Substitutions in an antibody Fv designed against a DUF6966 domain-containing protein

The target was a DUF6966 domain-containing protein from Pseudomonadota: MNLKDIDLTLKRMIELLRGVGGGRVVGWAAALEGVREDFHSDPKYASSKLVSMYGGMGSLSDLVLYSGGQALVVENNEFDMLRSRLYKLVKS

The starting binder was an antibody Fv: VH: EVQLVESGGGVVQPGRSLRLSCAASGFPLKFFAMHWVRQAPGKGPEWVAVIGRFPGQTHSADSVKGRFTISRDNSFNTLYLQMNSLGPEDTAVYYCARGYGDGDPYFNELFFDFWGQGTLVTVSS VL: QSVLTQPPSVSGAPGQRVTISCTGSSSNIGAGNGVHWYQQLPGRAPKLLIFDNNKRPSGVPDRFSGSKSGTSASLAITGLQTEDEAYYYCQSYESSTDSLVFGGGTKVTVL

Modelled complex:
């Protein structure tokens, strides 16, 4: 498990969530920040917690980036790539 | 402008199969969790199935599990519902609906911001 | 049986206030999950009216309002108008089955 690549991927995801705004994504940004902190103290726990966030309807797996009621094409394409990469890094 | 247009409904005999389509326009389908919701005559809506954004993520209501399969083709911007082993209890108007995909990590706030016009499926002998 | 319970009908004269209850359980509304409301005119598809308990999409008049407390939610319509005659459905997420659940609907009749 590559902790540096995990941290960099999380950091960029958090930047995208905070940068595009939308009040509905603030909770996700905070939750991922908490996961970044957990990776410093307990990587096994942090990994398990993060994987669980991908499960279920309306989970991290389904998150969409909006601005002004429109899905942001460039930002969602990047977030899709990061979300998939993060899952692979954690499950490896 | 967002539009969802269902097709493929009709009258079928019990035990038969039917495939519904939902053509989406005005947005990239791949960015959204997409749903089928049905409404039997005189009744409230019933959620049927979801296909999520993350590959391989599908889920169905217990009432249709094993019989119905949701799928999509993002290159044609089209959602599908394969319905097998149909019975009279499946008679309903079937809507495709777009899920709003930004729920809270601790509380689920998923809702349907756009609905199609619906397509009627009648299962009778 | 609908997972969420709504009264089958309510009525009011033009200008009056009506409320529609939506009663759930600890595994849906009581888990803190959002409550959303749809208006369905006769022969039409449902249309989003209220989301996240109390928020209105663009184009929905401020005479429609929502609230949530405990395991229940409420939709209020003030200044009732004849075009408000429709069916209204609440919806939430059921955490125990990872599914979306609706109320059975409430017909609003304008007298």
């Amino acid at each position: 498990m590559n902790l540096k690549d995990i941290d960099l991927t999380l950091k960029r995801m958090i930047e995208l969530l905070r940068g595009v705004g939308g009040g509905r994504v603030v909770g996700w940004a905070a939750a991922l920040e908490g996961v970044r902190e957990d990776f410093h103290s307990d990587p096994k726990y942090a990994s398990s917690k993060l994987v669980s966030m991908y499960g279920g309807m309306g989970s991290l797996s389904d998150l969409v980036l909006y601005s002004g009621g429109q899905a942001l094409v460039v930002e969602n394409n990047e977030f899709d790539m990061l979300r998939s990469r993060l899952y692979k890094l954690v499950k490896s | 402008e967002v539009q969802l247009v269902e097709s493929g409904g009709g009258v079928v005999q019990p035990g038969r199969s039917l495939r519904l389509s939902c053509a989406a326009s005005g947005f990239p389908l791949k960015f959204f969790a997409m749903h089928w919701v049905r409404q039997a005559p005189g009744k409230g809506p019933e959620w049927v199935a979801v296909i999520g954004r993350f590959p391989g993520q599908t889920h169905s209501a217990d009432s249709v599990k094993g019989r119905f399969t949701i799928s999509r083709d993002n290159s044609f911007n089209t959602l599908y519902l394969q319905m097998n082993s149909l019975g009279p209890e499946d008679t309903a108007v079937y809507y495709c609906a777009r899920g709003y995909g930004d729920g809270d990590p601790y509380f689920n706030e998923l809702f349907f911001d756009f609905w199609g016009q619906g397509t009627l499926v009648t299962v009778s002998s | 049986q609908s997972v969420l319970t709504q009264p089958p009908s309510v009525s009011g004269a033009p200008g009056q206030r009506v409320t529609i209850s939506c009663t759930g359980s600890s595994s849906n509304i009581g888990a803190g999950n959002g409550v959303h409301w749809y208006q369905q005119l006769p022969g039409r598809a449902p249309k989003l009216l209220i989301f996240d308990n109390n928020k209105r999409p663009s184009g929905v008049p401020d005479r429609f309002s929502g609230s949530k407390s405990g395991t229940s939610a409420s939709l209020a319509i003030t200044g009732l108008q004849t075009e408000d005659e429709a069916y209204y459905y609440c919806q939430s997420y059921e955490s125990s089955t990872d599914s979306l659940v609706f109320g059975g609907g409430t017909k609003v009749t304008v007298l």

Numbering runs sequentially along each chain. Binder residues are labelled heavy or light, and unlabelled residues belong to the target. At the start, CDR-H1 lay against Val64, Tyr66, Val73 and Asn76, while CDR-H2 met the acidic Asp62 and Asp80. CDR-H3 covered Arg24 and Trp28, and both chains surrounded Met57. All structures and outcomes described here were computed predictions about this interface, not measurements.

The first trial assessed heavy Glu109Pro, and the binder was predicted to underperform the starting design. The CDR-H3 glutamate had no stable target contact, and the variant could not be placed reliably. Proline restricts the backbone, so it may have distorted the loop.

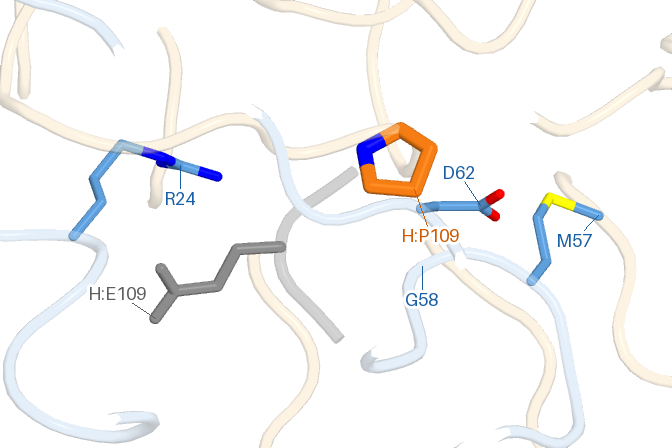
Heavy Glu109Pro is overlaid on the earlier pose near Arg24, Met57, Gly58 and Asp62, with the old side chain gray, the new one orange and target residues blue. These views use one predicted model apiece and draw its polar contacts as dashes; the description keeps to bonds found in a majority of the models.

Heavy Phe31Thr with heavy Asp104Thr probably left binding far weaker, according to the prediction. The phenylalanine had rested against Val73, Asn76 and Asn77, whereas the aspartate only grazed Gly27 and Trp28. No dependable binding arrangement emerged, and neither substitution could be blamed individually.

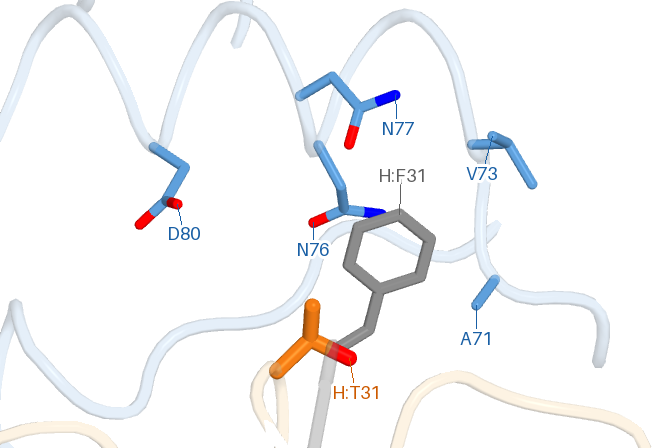
Heavy Phe31Thr is shown with Val73, Asn76 and Asn77.

With heavy Phe31Asn alone, the binder was expected to bind far less avidly. Its position became uncertain once the ring against Val73, Asn76 and Asn77 was gone. A small polar amide probably covers this partly nonpolar patch poorly.

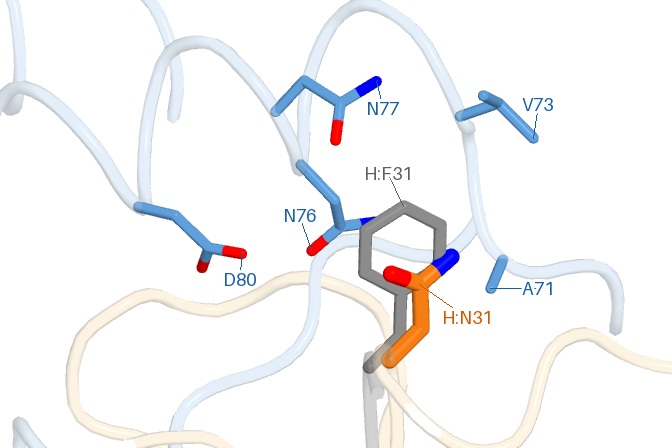
Heavy Phe31Asn is overlaid on the earlier pose beside Val73, Asn76 and Asn77.

Heavy Phe32Arg and heavy His35Asn were assessed together and were predicted to fall far short of the current lead. The phenylalanine had contacted Val64, Tyr66 and Ala71, and the histidine had brushed Met57. The variant had no reliable placement. A charge on that hydrophobic surface was a plausible cause, though it was not tested alone.

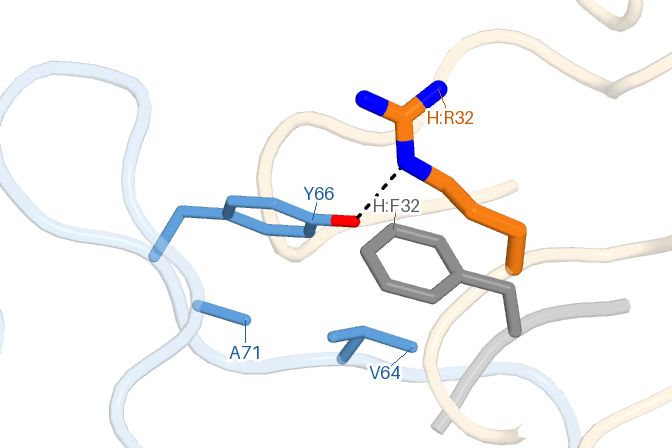
Heavy Phe32Arg is shown with Val64, Tyr66 and Ala71.

Heavy Tyr100Asp probably left modelled binding about as tight. The CDR-H3 tyrosine had leaned on Arg24 and Tyr66. Aspartate instead formed a salt bridge with Arg24, while heavy Asp102 lost its packing against that arginine. Gain and loss may have cancelled, and the tyrosine was kept.

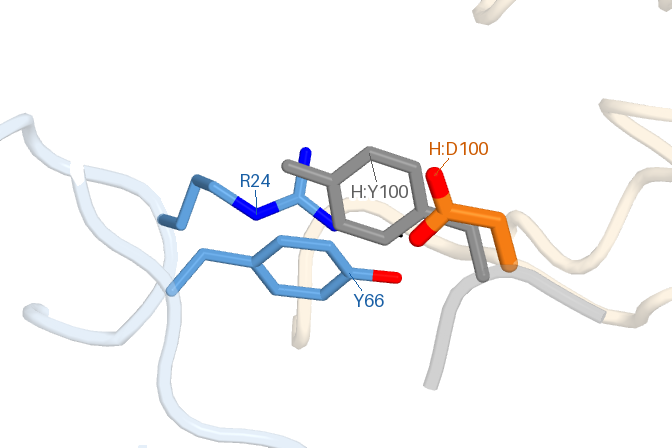
Heavy Tyr100Asp is shown with Arg24 and Tyr66.

With heavy Arg53Lys and heavy Asp102Glu, the binder was predicted to bind more avidly, and it became the current lead. In CDR-H2, lysine kept the Asp80 salt bridge, the hydrogen bond to the Leu63 backbone and the Asp62 packing, but lost a backbone hydrogen bond to Asp62. In CDR-H3, glutamate exchanged the Arg24 salt bridge for a hydrogen bond through its own backbone and extended its packing to Val25 and Tyr66. The longer reach may have helped, but the two contributions were not separated.

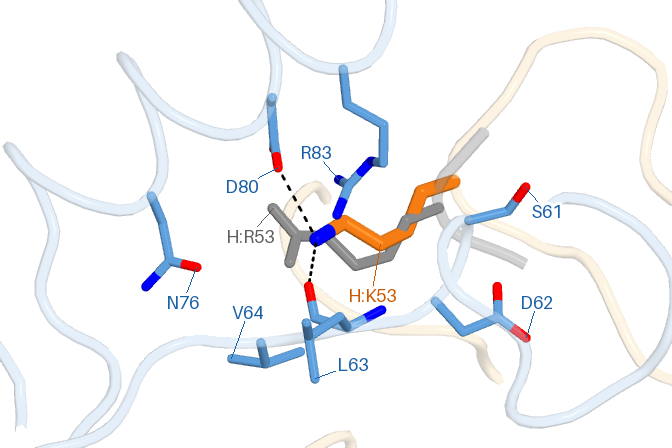
Heavy Arg53Lys is shown with Asp62, Leu63, Asp80 and Arg83.

The next trial assessed light Asp98Leu with light Ser99Leu, and computed performance fell far below the current lead. In CDR-L3, the aspartate had hydrogen-bonded to the Met57 backbone, and the serine had skimmed the same residue. The variant could not be positioned with confidence. Leucine side chains cannot form hydrogen bonds, and two may have crowded the loop.

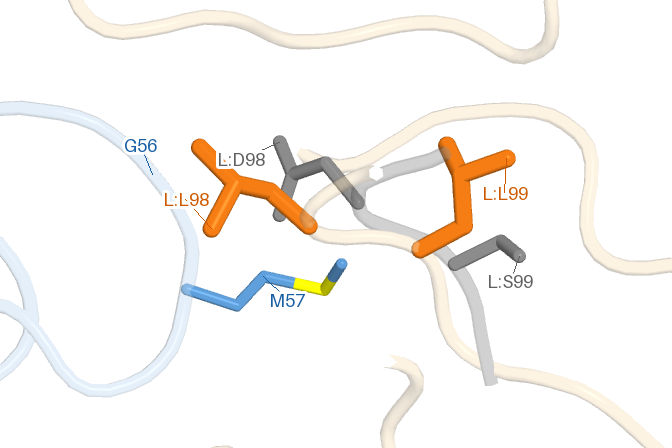
Light Asp98Leu and light Ser99Leu are shown with Gly56 and Met57.

Heavy Pro55Gln probably left the binder holding far less tightly, as modelled. The proline made no persistent target contact, yet the variant lacked a trustworthy pose. Its rigid ring may have shaped CDR-H2 so that heavy Lys53 and heavy Phe54 faced the target.

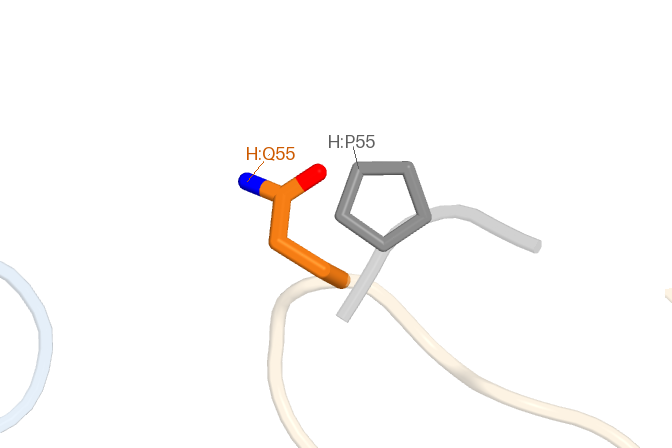
Heavy Pro55Gln is overlaid on the earlier pose, with no target residue near enough to draw.

With heavy Gly99Leu and light Tyr93Trp, the binder was expected to bind much as before, and neither was retained. Leucine added faint contacts with Gly58 and Asp62 to the glycine's with Tyr66, and tryptophan lay against Met57 as tyrosine had. Heavy Asn108 and light Asp98 lost their hydrogen bonds to the Met57 backbone, and light Leu100 lost its packing there. The added bulk may simply have traded one fit for another.

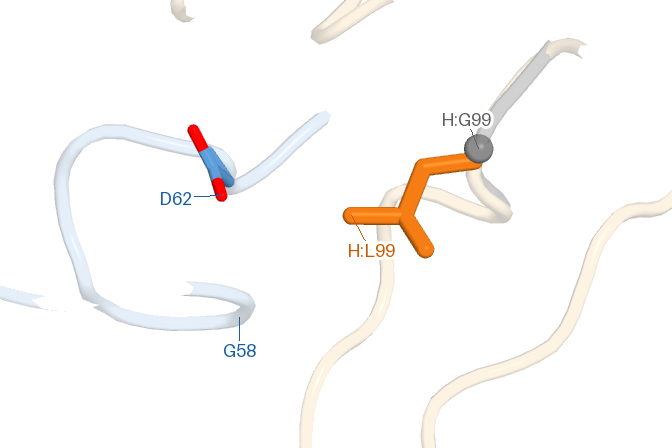
Heavy Gly99Leu is shown with Gly58 and Asp62.

When light Leu100Val was assessed, the binder was predicted to perform like the current lead. Both side chains sat against Met57, suggesting that a shorter branched residue sufficed. Leucine was kept.

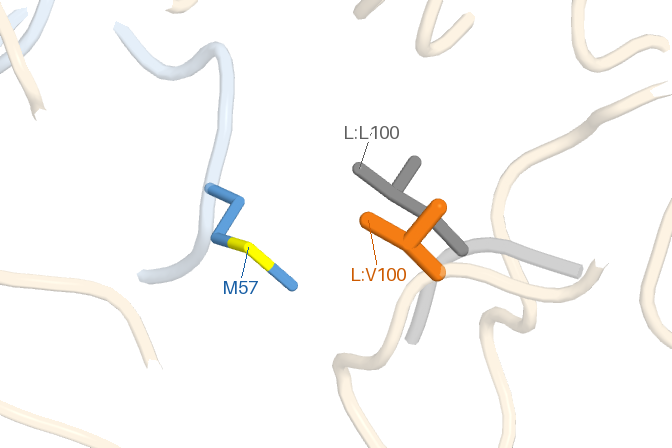
Light Leu100Val is shown with Met57.

Heavy Tyr106Glu probably left predicted affinity about the same and was not adopted. The tyrosine had only a marginal contact with Ala31, and glutamate found no steady partner, so this CDR-H3 side chain seemed to contribute little.

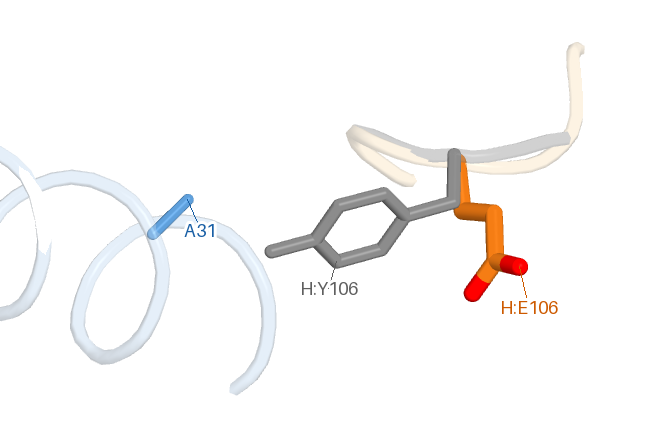
Heavy Tyr106Glu is shown with Ala31.

With heavy Phe31Leu and the reversion heavy Lys53Arg, the binder was expected to bind far less avidly. Leucine reached Asn76 but no longer Val73 or Asn77. Arginine kept the links to Leu63 and Asp80, stayed near the like-charged Arg83 and shifted its packing from Asp62 to Val64. Either substitution, or their combination, could have been responsible.

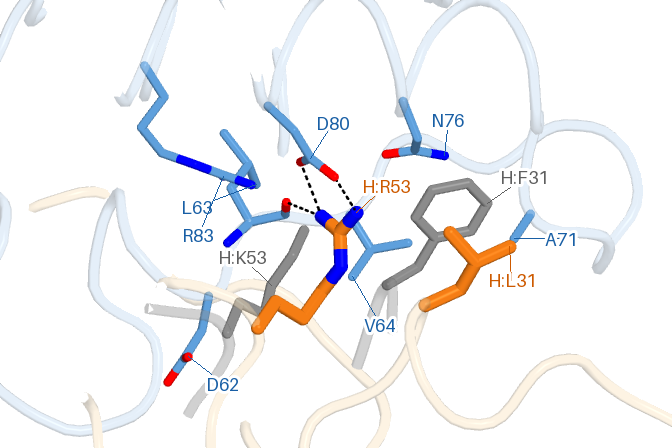
Heavy Lys53Arg and heavy Phe31Leu are shown with Asp62, Val64, Asn76 and Asp80.

Assessment of heavy Pro105Trp put the binder far behind the current lead in predicted performance. Proline had nestled against Gly27, Trp28 and Ala31 on a target helix, and the variant's placement was uncertain. The large indole may not have fitted, or CDR-H3 may have needed the proline's rigidity.

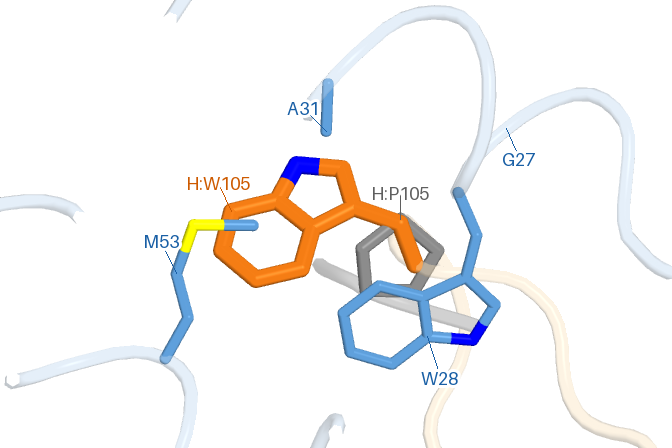
Heavy Pro105Trp is shown with Gly27, Trp28, Ala31 and Met53.

Light Leu100Met probably left computed binding weaker. Methionine still touched Met57, and heavy Leu110 gained a contact with Gly58, so the contacts did not explain the decline. Since valine was tolerated, the position may prefer a branched side chain to a flexible linear one.

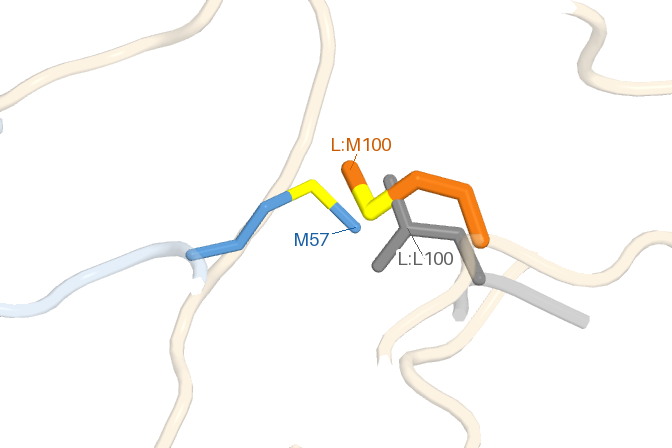
Light Leu100Met is shown with Met57.

With heavy Phe32Met, the binder was predicted to bind far less avidly. Methionine retained Tyr66 but lost Val64 and Ala71, although heavy Lys53 now reached Val64. Together with the earlier arginine variant, this suggested that the patch needed a broad aromatic ring and that hydrophobicity alone was insufficient.

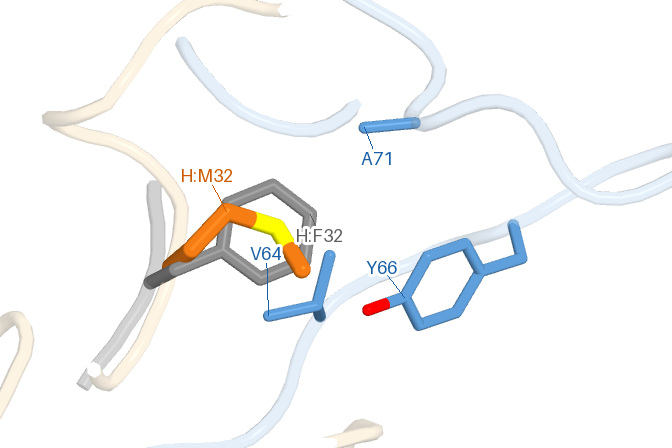
Heavy Phe32Met is shown with Val64, Tyr66 and Ala71.

Heavy Phe31Ile was assessed next; the binder was predicted to outperform the current lead and replaced it. Isoleucine kept the Asn76 contact and gave up Val73 and Asn77. Heavy Pro28 took over Val73 and heavy Lys53 gained Val64, while heavy Lys30 lost its hydrogen bond to Asn77. Leucine had also touched only Asn76, so direct contact did not explain the gain. The β-branched side chain may have let CDR-H1 settle better, although the leucine trial had included a second substitution.

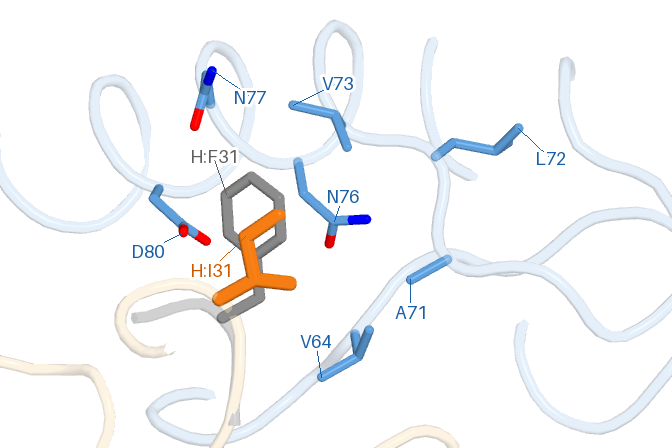
Heavy Phe31Ile is shown with Val64, Val73, Asn76 and Asn77.

Heavy Gly52Arg with heavy Glu109Phe probably tightened modelled binding, and both were carried forward. Glycine had scarcely reached Asp62. Arginine formed a salt bridge with it, lay along Gly56, and hydrogen-bonded to Ser59 and the backbones of Tyr54 and Gly56. Heavy Gln57 lost its hydrogen bonds to Tyr54 and Ser61. In CDR-H3, the glutamate had by then acquired a salt bridge with Arg24, which phenylalanine replaced with packing, and heavy Glu102 gained a hydrogen bond to the Arg24 backbone. A guanidinium group suits an acidic loop with exposed carbonyls, but neither substitution was isolated.

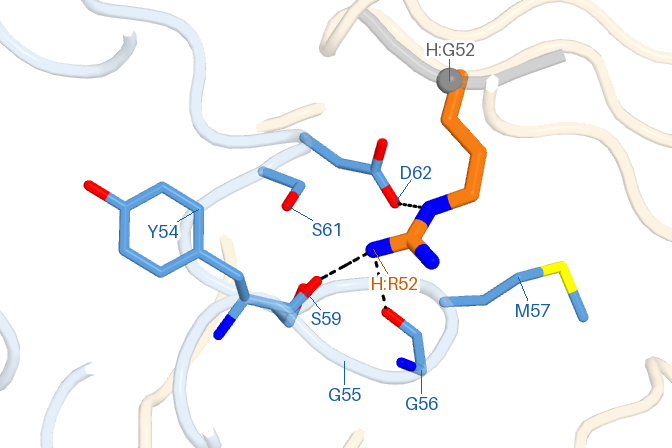
Heavy Gly52Arg is shown with Tyr54, Gly56, Ser59 and Asp62.

With heavy Ile31Phe and heavy Ala33Val, the binder was expected to bind less avidly. Phenylalanine regained Val73 and Asn77, and heavy Lys30 again bonded to Asn77, but heavy Pro28 left Val73. Valine touched Asp62 as alanine had, while hydrogen bonds from heavy Lys53 to Asp62 and from heavy Glu102 to Arg24 disappeared. The result agreed with the earlier preference for isoleucine, though crowding by valine may have contributed.

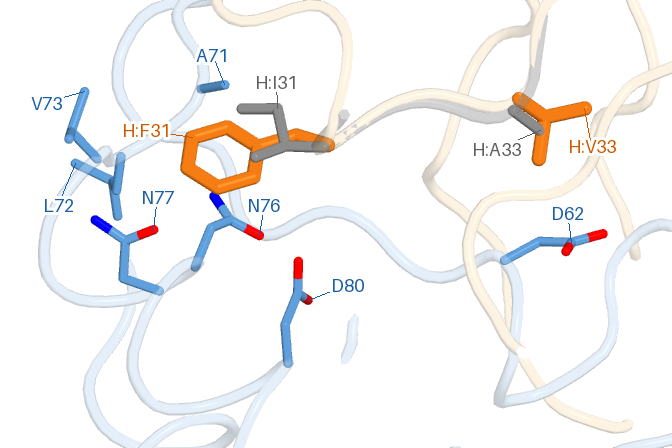
Heavy Ile31Phe and heavy Ala33Val are shown with Asp62, Val73, Asn76 and Asn77.

The best design, predicted to be far better than the start, carried the heavy-chain substitutions Phe31Ile, Gly52Arg, Arg53Lys, Asp102Glu and Glu109Phe: VH: EVQLVESGGGVVQPGRSLRLSCAASGFPLKIFAMHWVRQAPGKGPEWVAVIRKFPGQTHSADSVKGRFTISRDNSFNTLYLQMNSLGPEDTAVYYCARGYGEGDPYFNFLFFDFWGQGTLVTVSS VL: QSVLTQPPSVSGAPGQRVTISCTGSSSNIGAGNGVHWYQQLPGRAPKLLIFDNNKRPSGVPDRFSGSKSGTSASLAITGLQTEDEAYYYCQSYESSTDSLVFGGGTKVTVL

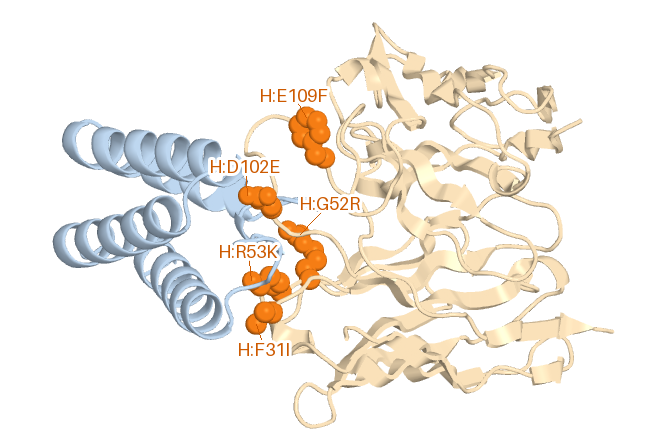
The final complex is shown with the target pale blue, the binder pale orange and the substituted side chains as orange spheres.

Overall, the predictions favored positive side chains facing Asp62 and Asp80, supplied by heavy Arg52 and heavy Lys53. They also favored an aromatic heavy Phe32 against Val64, Tyr66 and Ala71, and a branched, nonpolar heavy Ile31 beside Asn76. Around Arg24, the preferred design used heavy Glu102 and heavy Phe109, each introduced only alongside one of those positive residues. Met57 was best served by hydrophobic neighbours, including leucine or valine at light position 100, with polar light Asp98 at its backbone. Heavy positions 100 and 106 tolerated acidic residues. The predictions disfavored replacing heavy Pro55 or heavy Pro105, adding proline at heavy position 109, and putting small polar residues at heavy position 31. They also disfavored methionine at heavy position 32 or light position 100, and paired leucines at light positions 98 and 99.